# A helical minibinder against a Fusobacteriota anti-sigma factor antagonist

Target, an anti-sigma factor antagonist from Fusobacteriota (possibly one domain of it): MLEKEIVNNRVIVSIDMDFTIQEARELKREMKIWEAEDIINVVLDMSRVKYIDSSAIGVLVTLLKYTKKQNGSLKLYSVGDDVMRILKLVNLVSFFDITDKLE

Starting binder, 81 residues: SIVEIVAKKLFKMVLKFVDEVDEDSDEEEIERKERKLERKIDEYMEKVIKGVNDEEIKEKLREIHRFNKGLIKYFPELLLN

The site on the target was mostly helical. A hydrophobic stretch formed by Ile57, Val61, Ile86, Leu89, Val90, Leu92 and Phe95 continued past Ser54, Ser55 and Gly58 toward Ile21 and Ala24. The basic residues Arg25, Lys28, Lys65 and Arg85 lay along its edges. The three-helix binder covered this surface with helices 1 and 3, while a loop after helix 1 reached the target's Lys65.

All structures and outcomes here were predicted by computation, and none came from an experiment. Each mutant carried one swap in the binder and was compared with the reference, meaning the best design up to that point.

## Helices 1 and 3 near the target's Val90 and Ser54

Phe67Leu ranked lower than the starting design. In helix 3, the binder's Phe67 had spanned the target's Asp53, Ser54, Ile57, Ile86 and Val90. Leucine kept Ile86 and Val90 and picked up Leu89, but no longer reached the Asp53 to Ile57 side. The contact from the binder's Lys8 to the target's Asn91 also disappeared, as did the backbone hydrogen bond from the binder's Leu78 to the target's Thr62. Hydrophobicity alone was apparently insufficient here, and the reach of the flat ring seemed to matter.

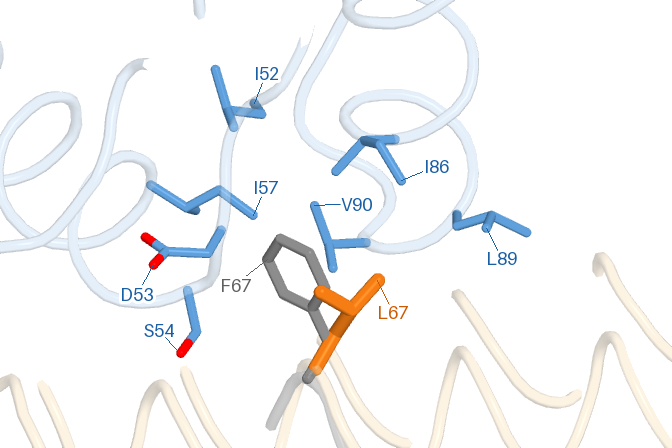
Phe67Leu, with the old side chain in gray, the new one in orange and target residues in blue, including Asp53, Ser54, Ile57, Ile86, Leu89 and Val90. In every panel, a dashed line is a polar contact in that particular model; the description keeps to bonds found in a majority of the models.

Ala7Phe was strongly disfavored by the calculation. Ala7, in helix 1, had rested its methyl group against the target's Val90. The mutant could not be placed on the target with confidence, so its contacts could not be interpreted. A likely explanation was that the helix passed too close to the target to admit an aromatic ring.

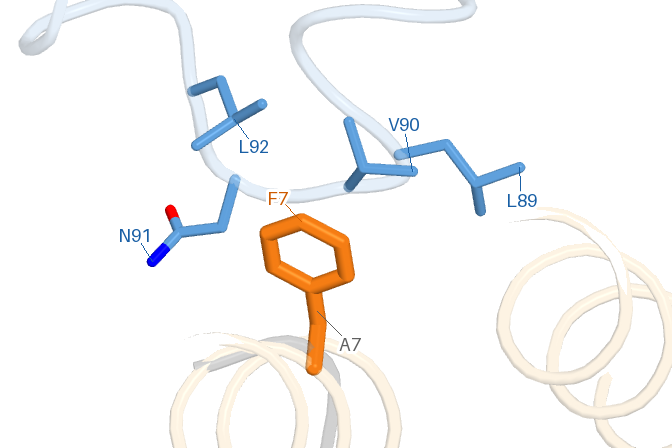
Ala7Phe laid onto the earlier design's pose, beside the target's Leu89, Val90, Asn91 and Leu92.

With Gly70Lys, predicted affinity was much lower. Gly70, in helix 3, had only grazed the target's Ser54, and lysine did no more. The binder gained contacts from Ala7 to the target's Asn91 and from Phe11 to Val61. However, its Glu63 lost a salt bridge to the target's Arg85, and its Leu78 lost both the packing on Ser55 and the hydrogen bond to Thr62. Changes on both sides of the swap suggested that a long, charged side chain had disturbed the seating of the helix.

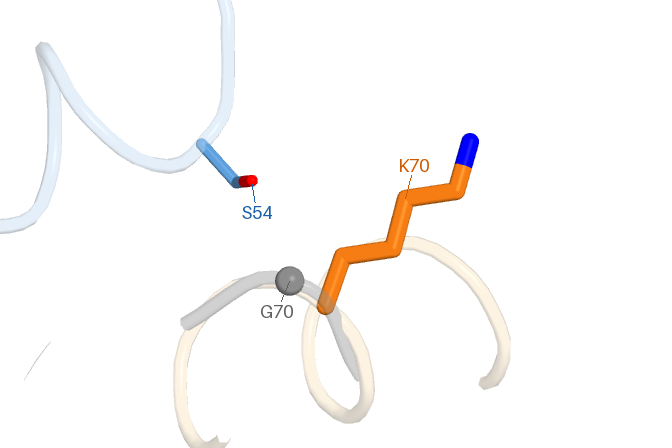
Gly70Lys next to the target's Ser54.

## The loop, the end of helix 3 and the small residues

Asp22Tyr was predicted to be deleterious. The binder's Asp22, in the loop, had formed a salt bridge with the target's Lys65, whereas the uncharged tyrosine found no lasting partner. The binder's Asp19 took over the pairing with Lys65, but its Leu78 lost the contacts with the target's Ser55 and Thr62. An acid seemed better suited than a ring to this basic edge, although the replacement salt bridge made simple loss of an ion pair an incomplete explanation.

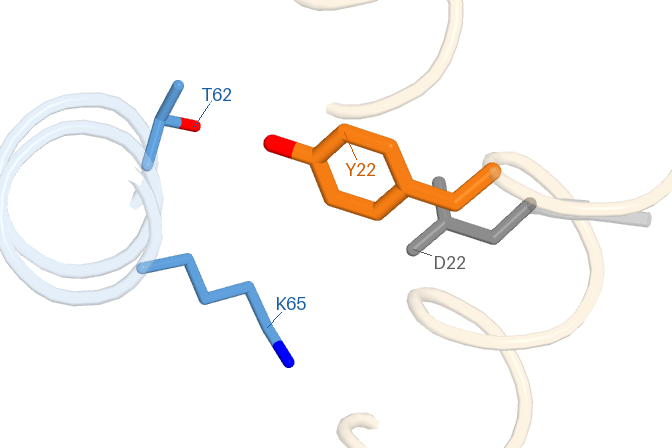
Asp22Tyr near the target's Thr62 and Lys65.

The calculation disfavored Glu77Lys. Near the end of helix 3, Glu77 had both lain against the target's Arg25 and formed a salt bridge with it. Lysine made only glancing contact, and the swap put two positive charges side by side. The binder's Phe75 also came away from the target's Gly58 and Val61, and its Leu78 from Ser55. Repulsion may have loosened this end of the helix.

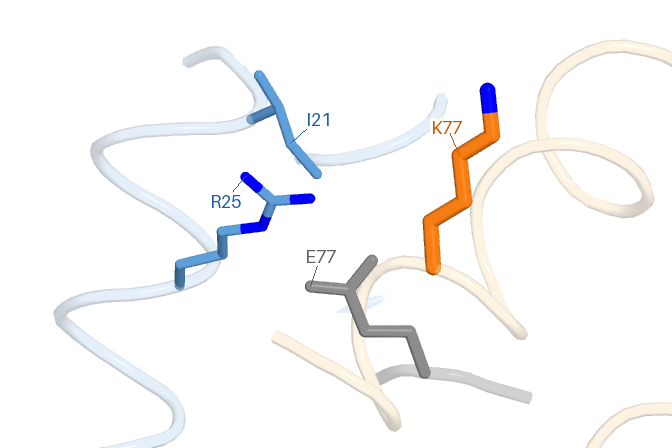
Glu77Lys beside the target's Ile21 and Arg25.

Gly70Ala ranked below the reference. Like glycine, alanine hardly met the target's Ser54, so the added methyl group brought no useful packing. Elsewhere, the binder's Ala7, Lys60 and Tyr74 lost their contacts with the target's Val90, Leu89 and Ile21, respectively. Alanine usually stabilizes a helix better than glycine does, but here it carried a penalty, and lysine a larger one. That order fitted a position with little room, although the contacts showed no direct clash.

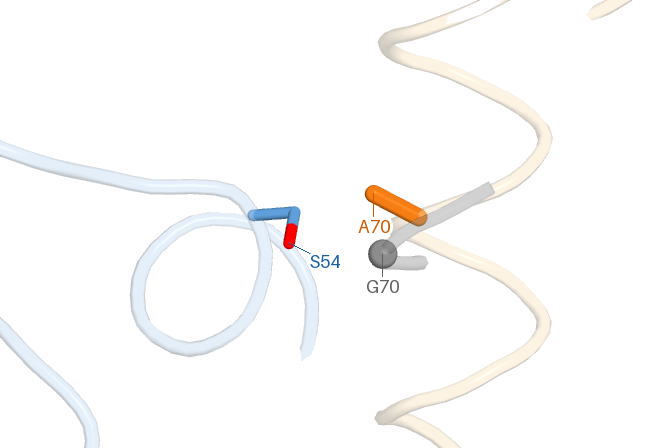
Gly70Ala next to the target's Ser54.

For Ala7Gly, predicted affinity was lower. Removing the methyl group replaced the packing on the target's Val90 with faint contact to Val90 and Asn91. At the far end of the interface, the binder's Phe75 lost the target's Val61, and its Leu78 lost Ser55 and Thr62. Glycine may also have made helix 1 more flexible. Taken with the phenylalanine mutant, this suggested a space that alanine fitted closely.

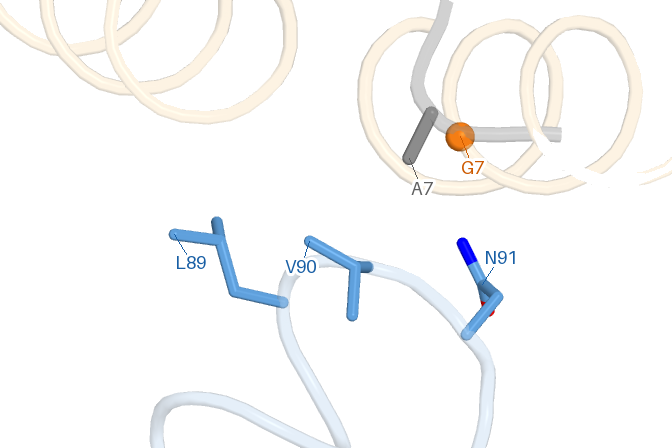
Ala7Gly near the target's Leu89, Val90 and Asn91.

Glu77Asn also came out lower in the ranking. The shorter, neutral amide kept neither the salt bridge nor the packing that glutamate had made with the target's Arg25. Next to it, the binder's Leu78 lost its contacts with the target's Ser55 and Thr62, and its Leu79 lost a backbone hydrogen bond to Lys28. Since no positive charge had been introduced, repulsion could not account for both mutants at this position. What they shared was the loss of the acid.

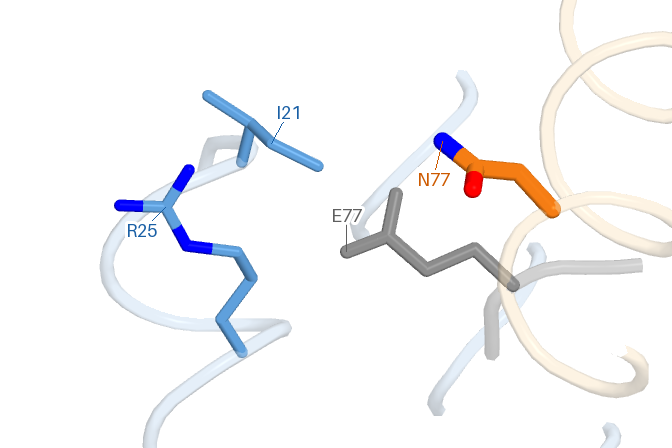
Glu77Asn beside the target's Ile21 and Arg25.

Leu80Glu was predicted to weaken binding. Leu80, at the tip of helix 3, had only brushed the target's Lys28. Glutamate did the same and formed no salt bridge, despite its complementary charge. The binder's Phe75 lost the target's Gly58, and its Leu78 again lost Ser55 and Thr62. The cost was probably indirect, as the contacts of position 80 itself did not explain it.

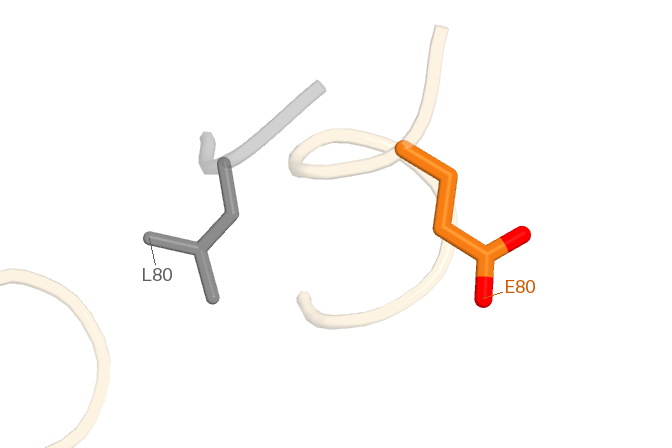
Leu80Glu, with the old binder laid onto the new pose and no target residue close enough to be drawn.

## The Leu89 and Ala24 ends of the site

Glu63Val ranked lower. In helix 3, Glu63 had done two jobs, with its carbon chain lying on the target's Leu89 and its carboxylate pairing with Arg85. Valine preserved the packing but could not make the salt bridge, and the hydrogen bond from the binder's Leu78 to the target's Thr62 was lost too. Glutamate seemed well matched to this border between nonpolar and charged surface. The β-branched valine is also less at home in a helix.

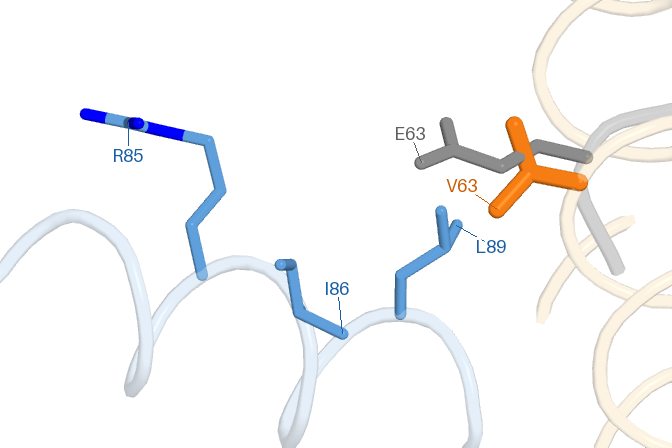
Glu63Val with the target's Arg85, Ile86 and Leu89.

Predicted affinity fell with Leu78Gln. The binder's Leu78 had sat among the target's Ala24, Ser55, Gly58 and Val59, while its backbone hydrogen-bonded to Lys28 and Thr62. Glutamine gave up these contacts and only skimmed Ile21 and Lys28, and the neighboring Leu79 lost its own hydrogen bond to Lys28. New packing by the binder's Phe11 on the target's Val61 and by Tyr74 on Gly58 did not compensate. The largely nonpolar hollow probably offered an amide too little in exchange for shedding its water.

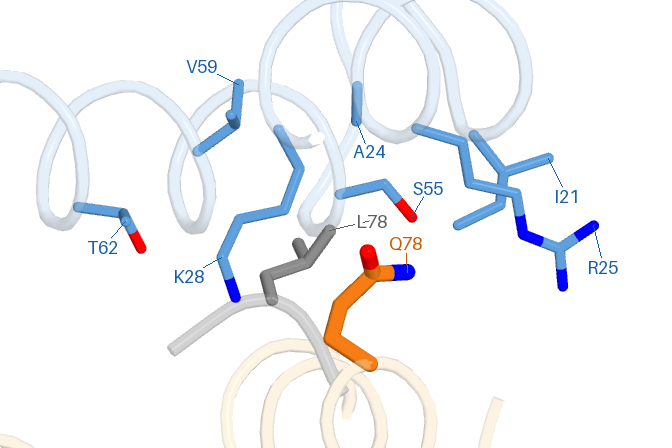
Leu78Gln among the target's Ile21, Ala24, Arg25, Lys28, Ser55, Val59 and Thr62.

Val3Gly ranked far below the reference. Val3, near the start of helix 1, had made only marginal contact with the target's Leu89, and glycine made none that persisted. The only other loss was the hydrogen bond from the binder's Leu78 to the target's Thr62. These changes seemed too small for the size of the drop. Glycine may have frayed the helix or weakened packing within the binder.

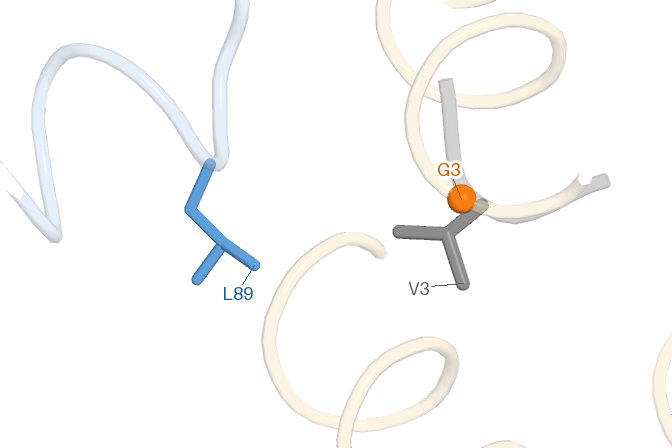
Val3Gly near the target's Leu89.

## Helix 2 and the target's basic rim

Lys36Ala was favored by the calculation and became the reference. Position 36 lay in helix 2, where neither lysine nor alanine made steady contact with the target. Even so, the binder's Val18 now packed on the target's Val61 and made a backbone hydrogen bond to Lys65, and its Tyr74 gained Ser54. In exchange, the binder's Leu71, Phe75 and Leu78 lost the target's Ser54, Gly58 and Ser55, respectively. The effect was presumably indirect. Alanine may have steadied the helix, or one less positive charge may have suited a site edged with basic residues.

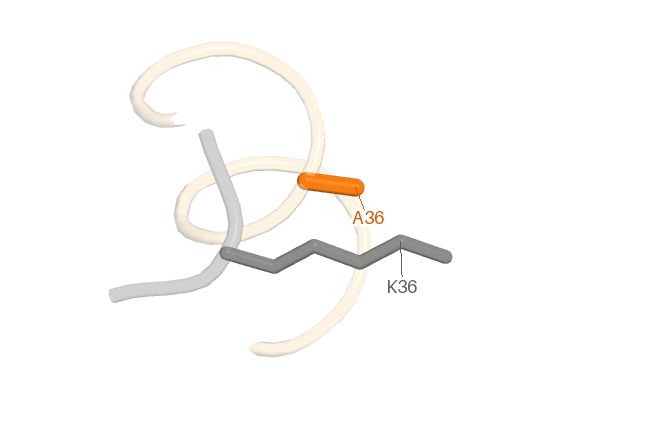
Lys36Ala, with no target residue close enough to be drawn.

Glu77Asp, made on the new reference, was predicted to be neutral and was not kept. Glutamate had still formed its salt bridge with the target's Arg25, whereas the shorter aspartate held no steady contact. That particular bridge therefore appeared dispensable. Since lysine and asparagine had both ranked lower, negative charge near Arg25 may have mattered more than a fixed pairing, though those mutants had been made before Lys36Ala.

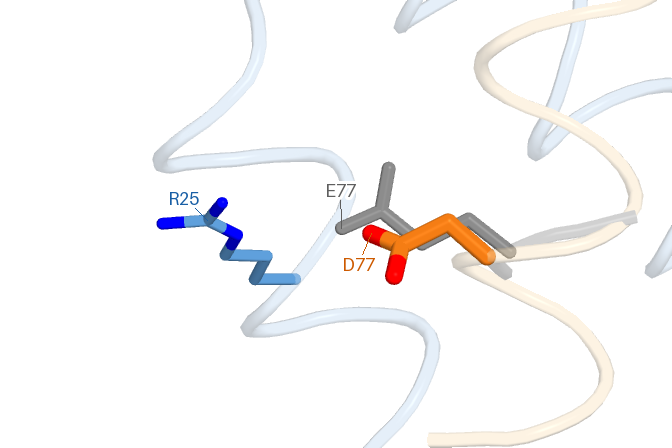
Glu77Asp next to the target's Arg25.

Leu79Gln proved deleterious in the prediction. The binder's Leu79 had packed on the target's Thr62 and made a backbone hydrogen bond to Lys28. Glutamine exchanged both for a hydrogen bond to Thr62. The binder also lost two recently gained contacts, from Val18 to the target's Val61 and from Tyr74 to Ser54. An exposed hydrogen bond competes with water, and this one was apparently worth less than the leucine's packing and backbone anchor.

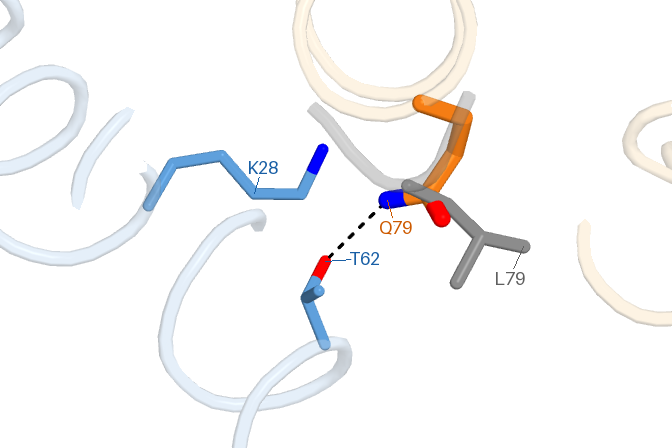
Leu79Gln with the target's Lys28 and Thr62.

## The helix 1 face and the surrounding binder surface

Val18Ala had a much lower predicted affinity. Late in helix 1, Val18 had packed on the target's Val61 and hydrogen-bonded through its backbone to Lys65. Alanine kept neither contact, and the binder shifted on the target. Its Phe11 left the target's Leu92 and Phe95, and its Leu15 left Phe95. Helix 3 found new contacts, with Phe67 on the target's Ile52, Tyr74 on Gly58 and Leu78 on Val61, but these did not make up the loss. The bulk of valine seemed to help hold helix 1 in position.

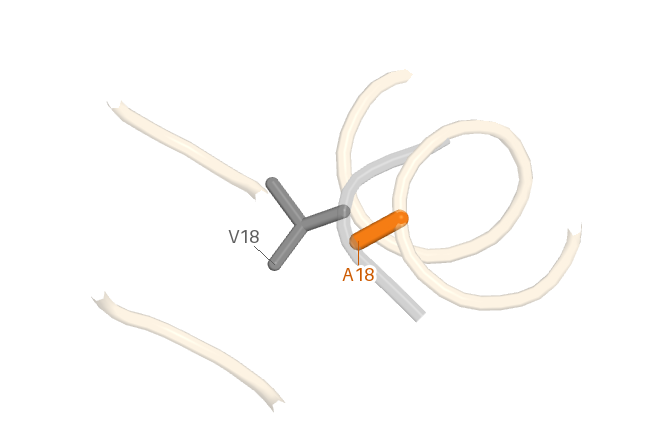
Val18Ala, with the old binder laid onto the new pose and no target residue close enough to be drawn.

Leu15Trp ranked higher and became the reference, retaining Lys36Ala. Leu15, in helix 1, had reached only the target's Phe95. Tryptophan kept that contact and extended across Val61 and Leu92, while the binder's Leu71 gained packing on Val61. The broad indole ring probably covered hydrophobic surface that leucine had left partly open. Unlike position 7 on the same helix, this position appeared to have room for a large side chain.

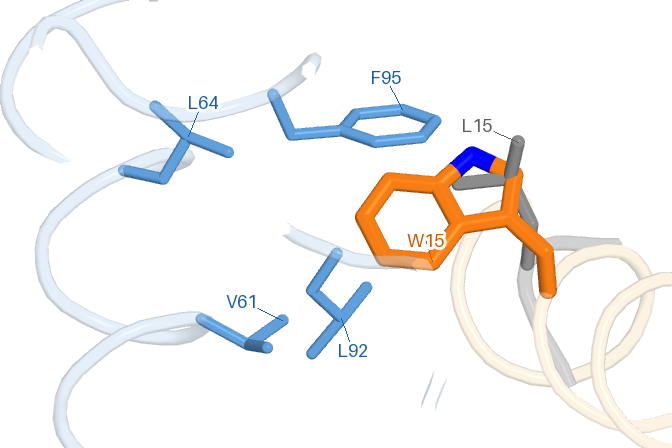
Leu15Trp with the target's Val61, Leu64, Leu92 and Phe95.

Glu43Asp left the ranking essentially unchanged and was not carried forward. Neither acid at this helix 2 position had a steady contact with the target. The swap shortened the side chain but preserved its charge, which was consistent with little effect so far from the interface.

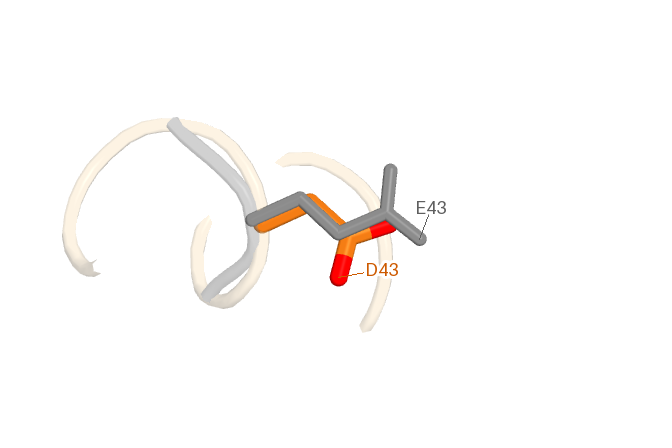
Glu43Asp, with no target residue close enough to be drawn.

Arg62Lys was neither favored nor disfavored, and the reference stayed the same. Although position 62 lay in helix 3 next to the binder's Glu63, neither arginine nor lysine engaged the target in a lasting way. One long basic side chain apparently served as well as the other.

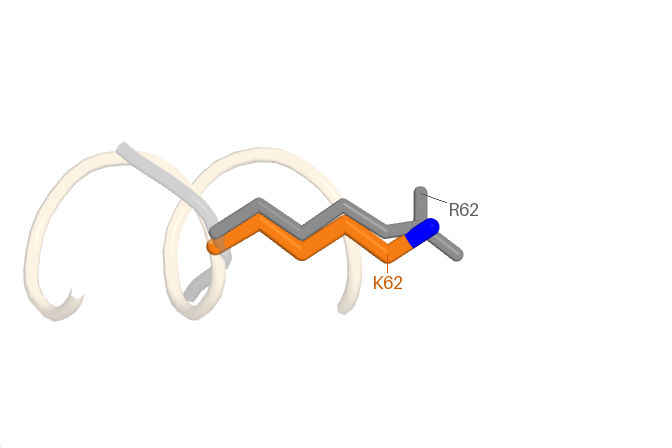
Arg62Lys, with no target residue close enough to be drawn.

## The resulting complex

The best design overall was Leu15Trp/Lys36Ala, which ranked far higher than the starting binder and had a confidently predicted interface.

Its sequence: SIVEIVAKKLFKMVWKFVDEVDEDSDEEEIERKERALERKIDEYMEKVIKGVNDEEIKEKLREIHRFNKGLIKYFPELLLN

In this model, the binder's Phe11 and Trp15 shared the target's Leu92 and Phe95, while Trp15, Leu71 and Phe75 converged on Val61. The backbone of the binder's Ala7 hydrogen-bonded to the target's Asn91, and those of Val18 and Val21 to Lys65. The binder's Glu23 paired with the target's Lys69, whereas the earlier salt bridges from Asp22 and Glu77 no longer featured.

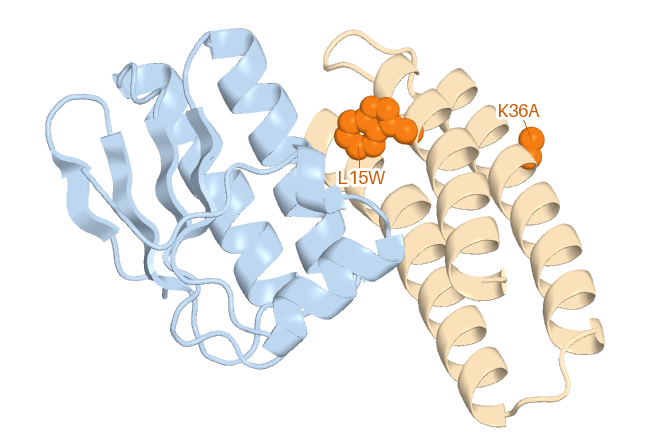
The whole final complex, with the target in pale blue, the binder in pale orange and the side chains changed by Leu15Trp/Lys36Ala as orange spheres.

## What the predictions favored for this target

The calculations favored continuous hydrophobic cover from two binder helices. On helix 3, this meant an aromatic ring at 67 spanning the target's Asp53 to Val90 patch, a leucine at 78 in the hollow by Ala24 and Val59, and a leucine at 79 on Thr62. On helix 1, it meant tryptophan at 15 over the target's Val61, Leu92 and Phe95, supported by valine at 18. The binder's Phe11, Ile64, Leu71, Tyr74 and Phe75 completed the surface, although they were never swapped.

At the apparently tight positions, the predictions preferred alanine at binder position 7 and glycine at 70. Along the basic rim they preferred acids, with glutamate at 63 for the target's Arg85, aspartate at 22, and either acid at 77. Away from the target, alanine was favored over lysine at 36, and conservative swaps at 43 and 62 made little difference.

The swaps to avoid, by these predictions, added bulk at 7 or 70, trimmed the side chains at 3, 7, 18 or 67, made the leucines at 78 to 80 polar, or removed the rim acids. Sparse contact with the target did not make a position free to change, as Val3, Gly70 and Leu80 showed.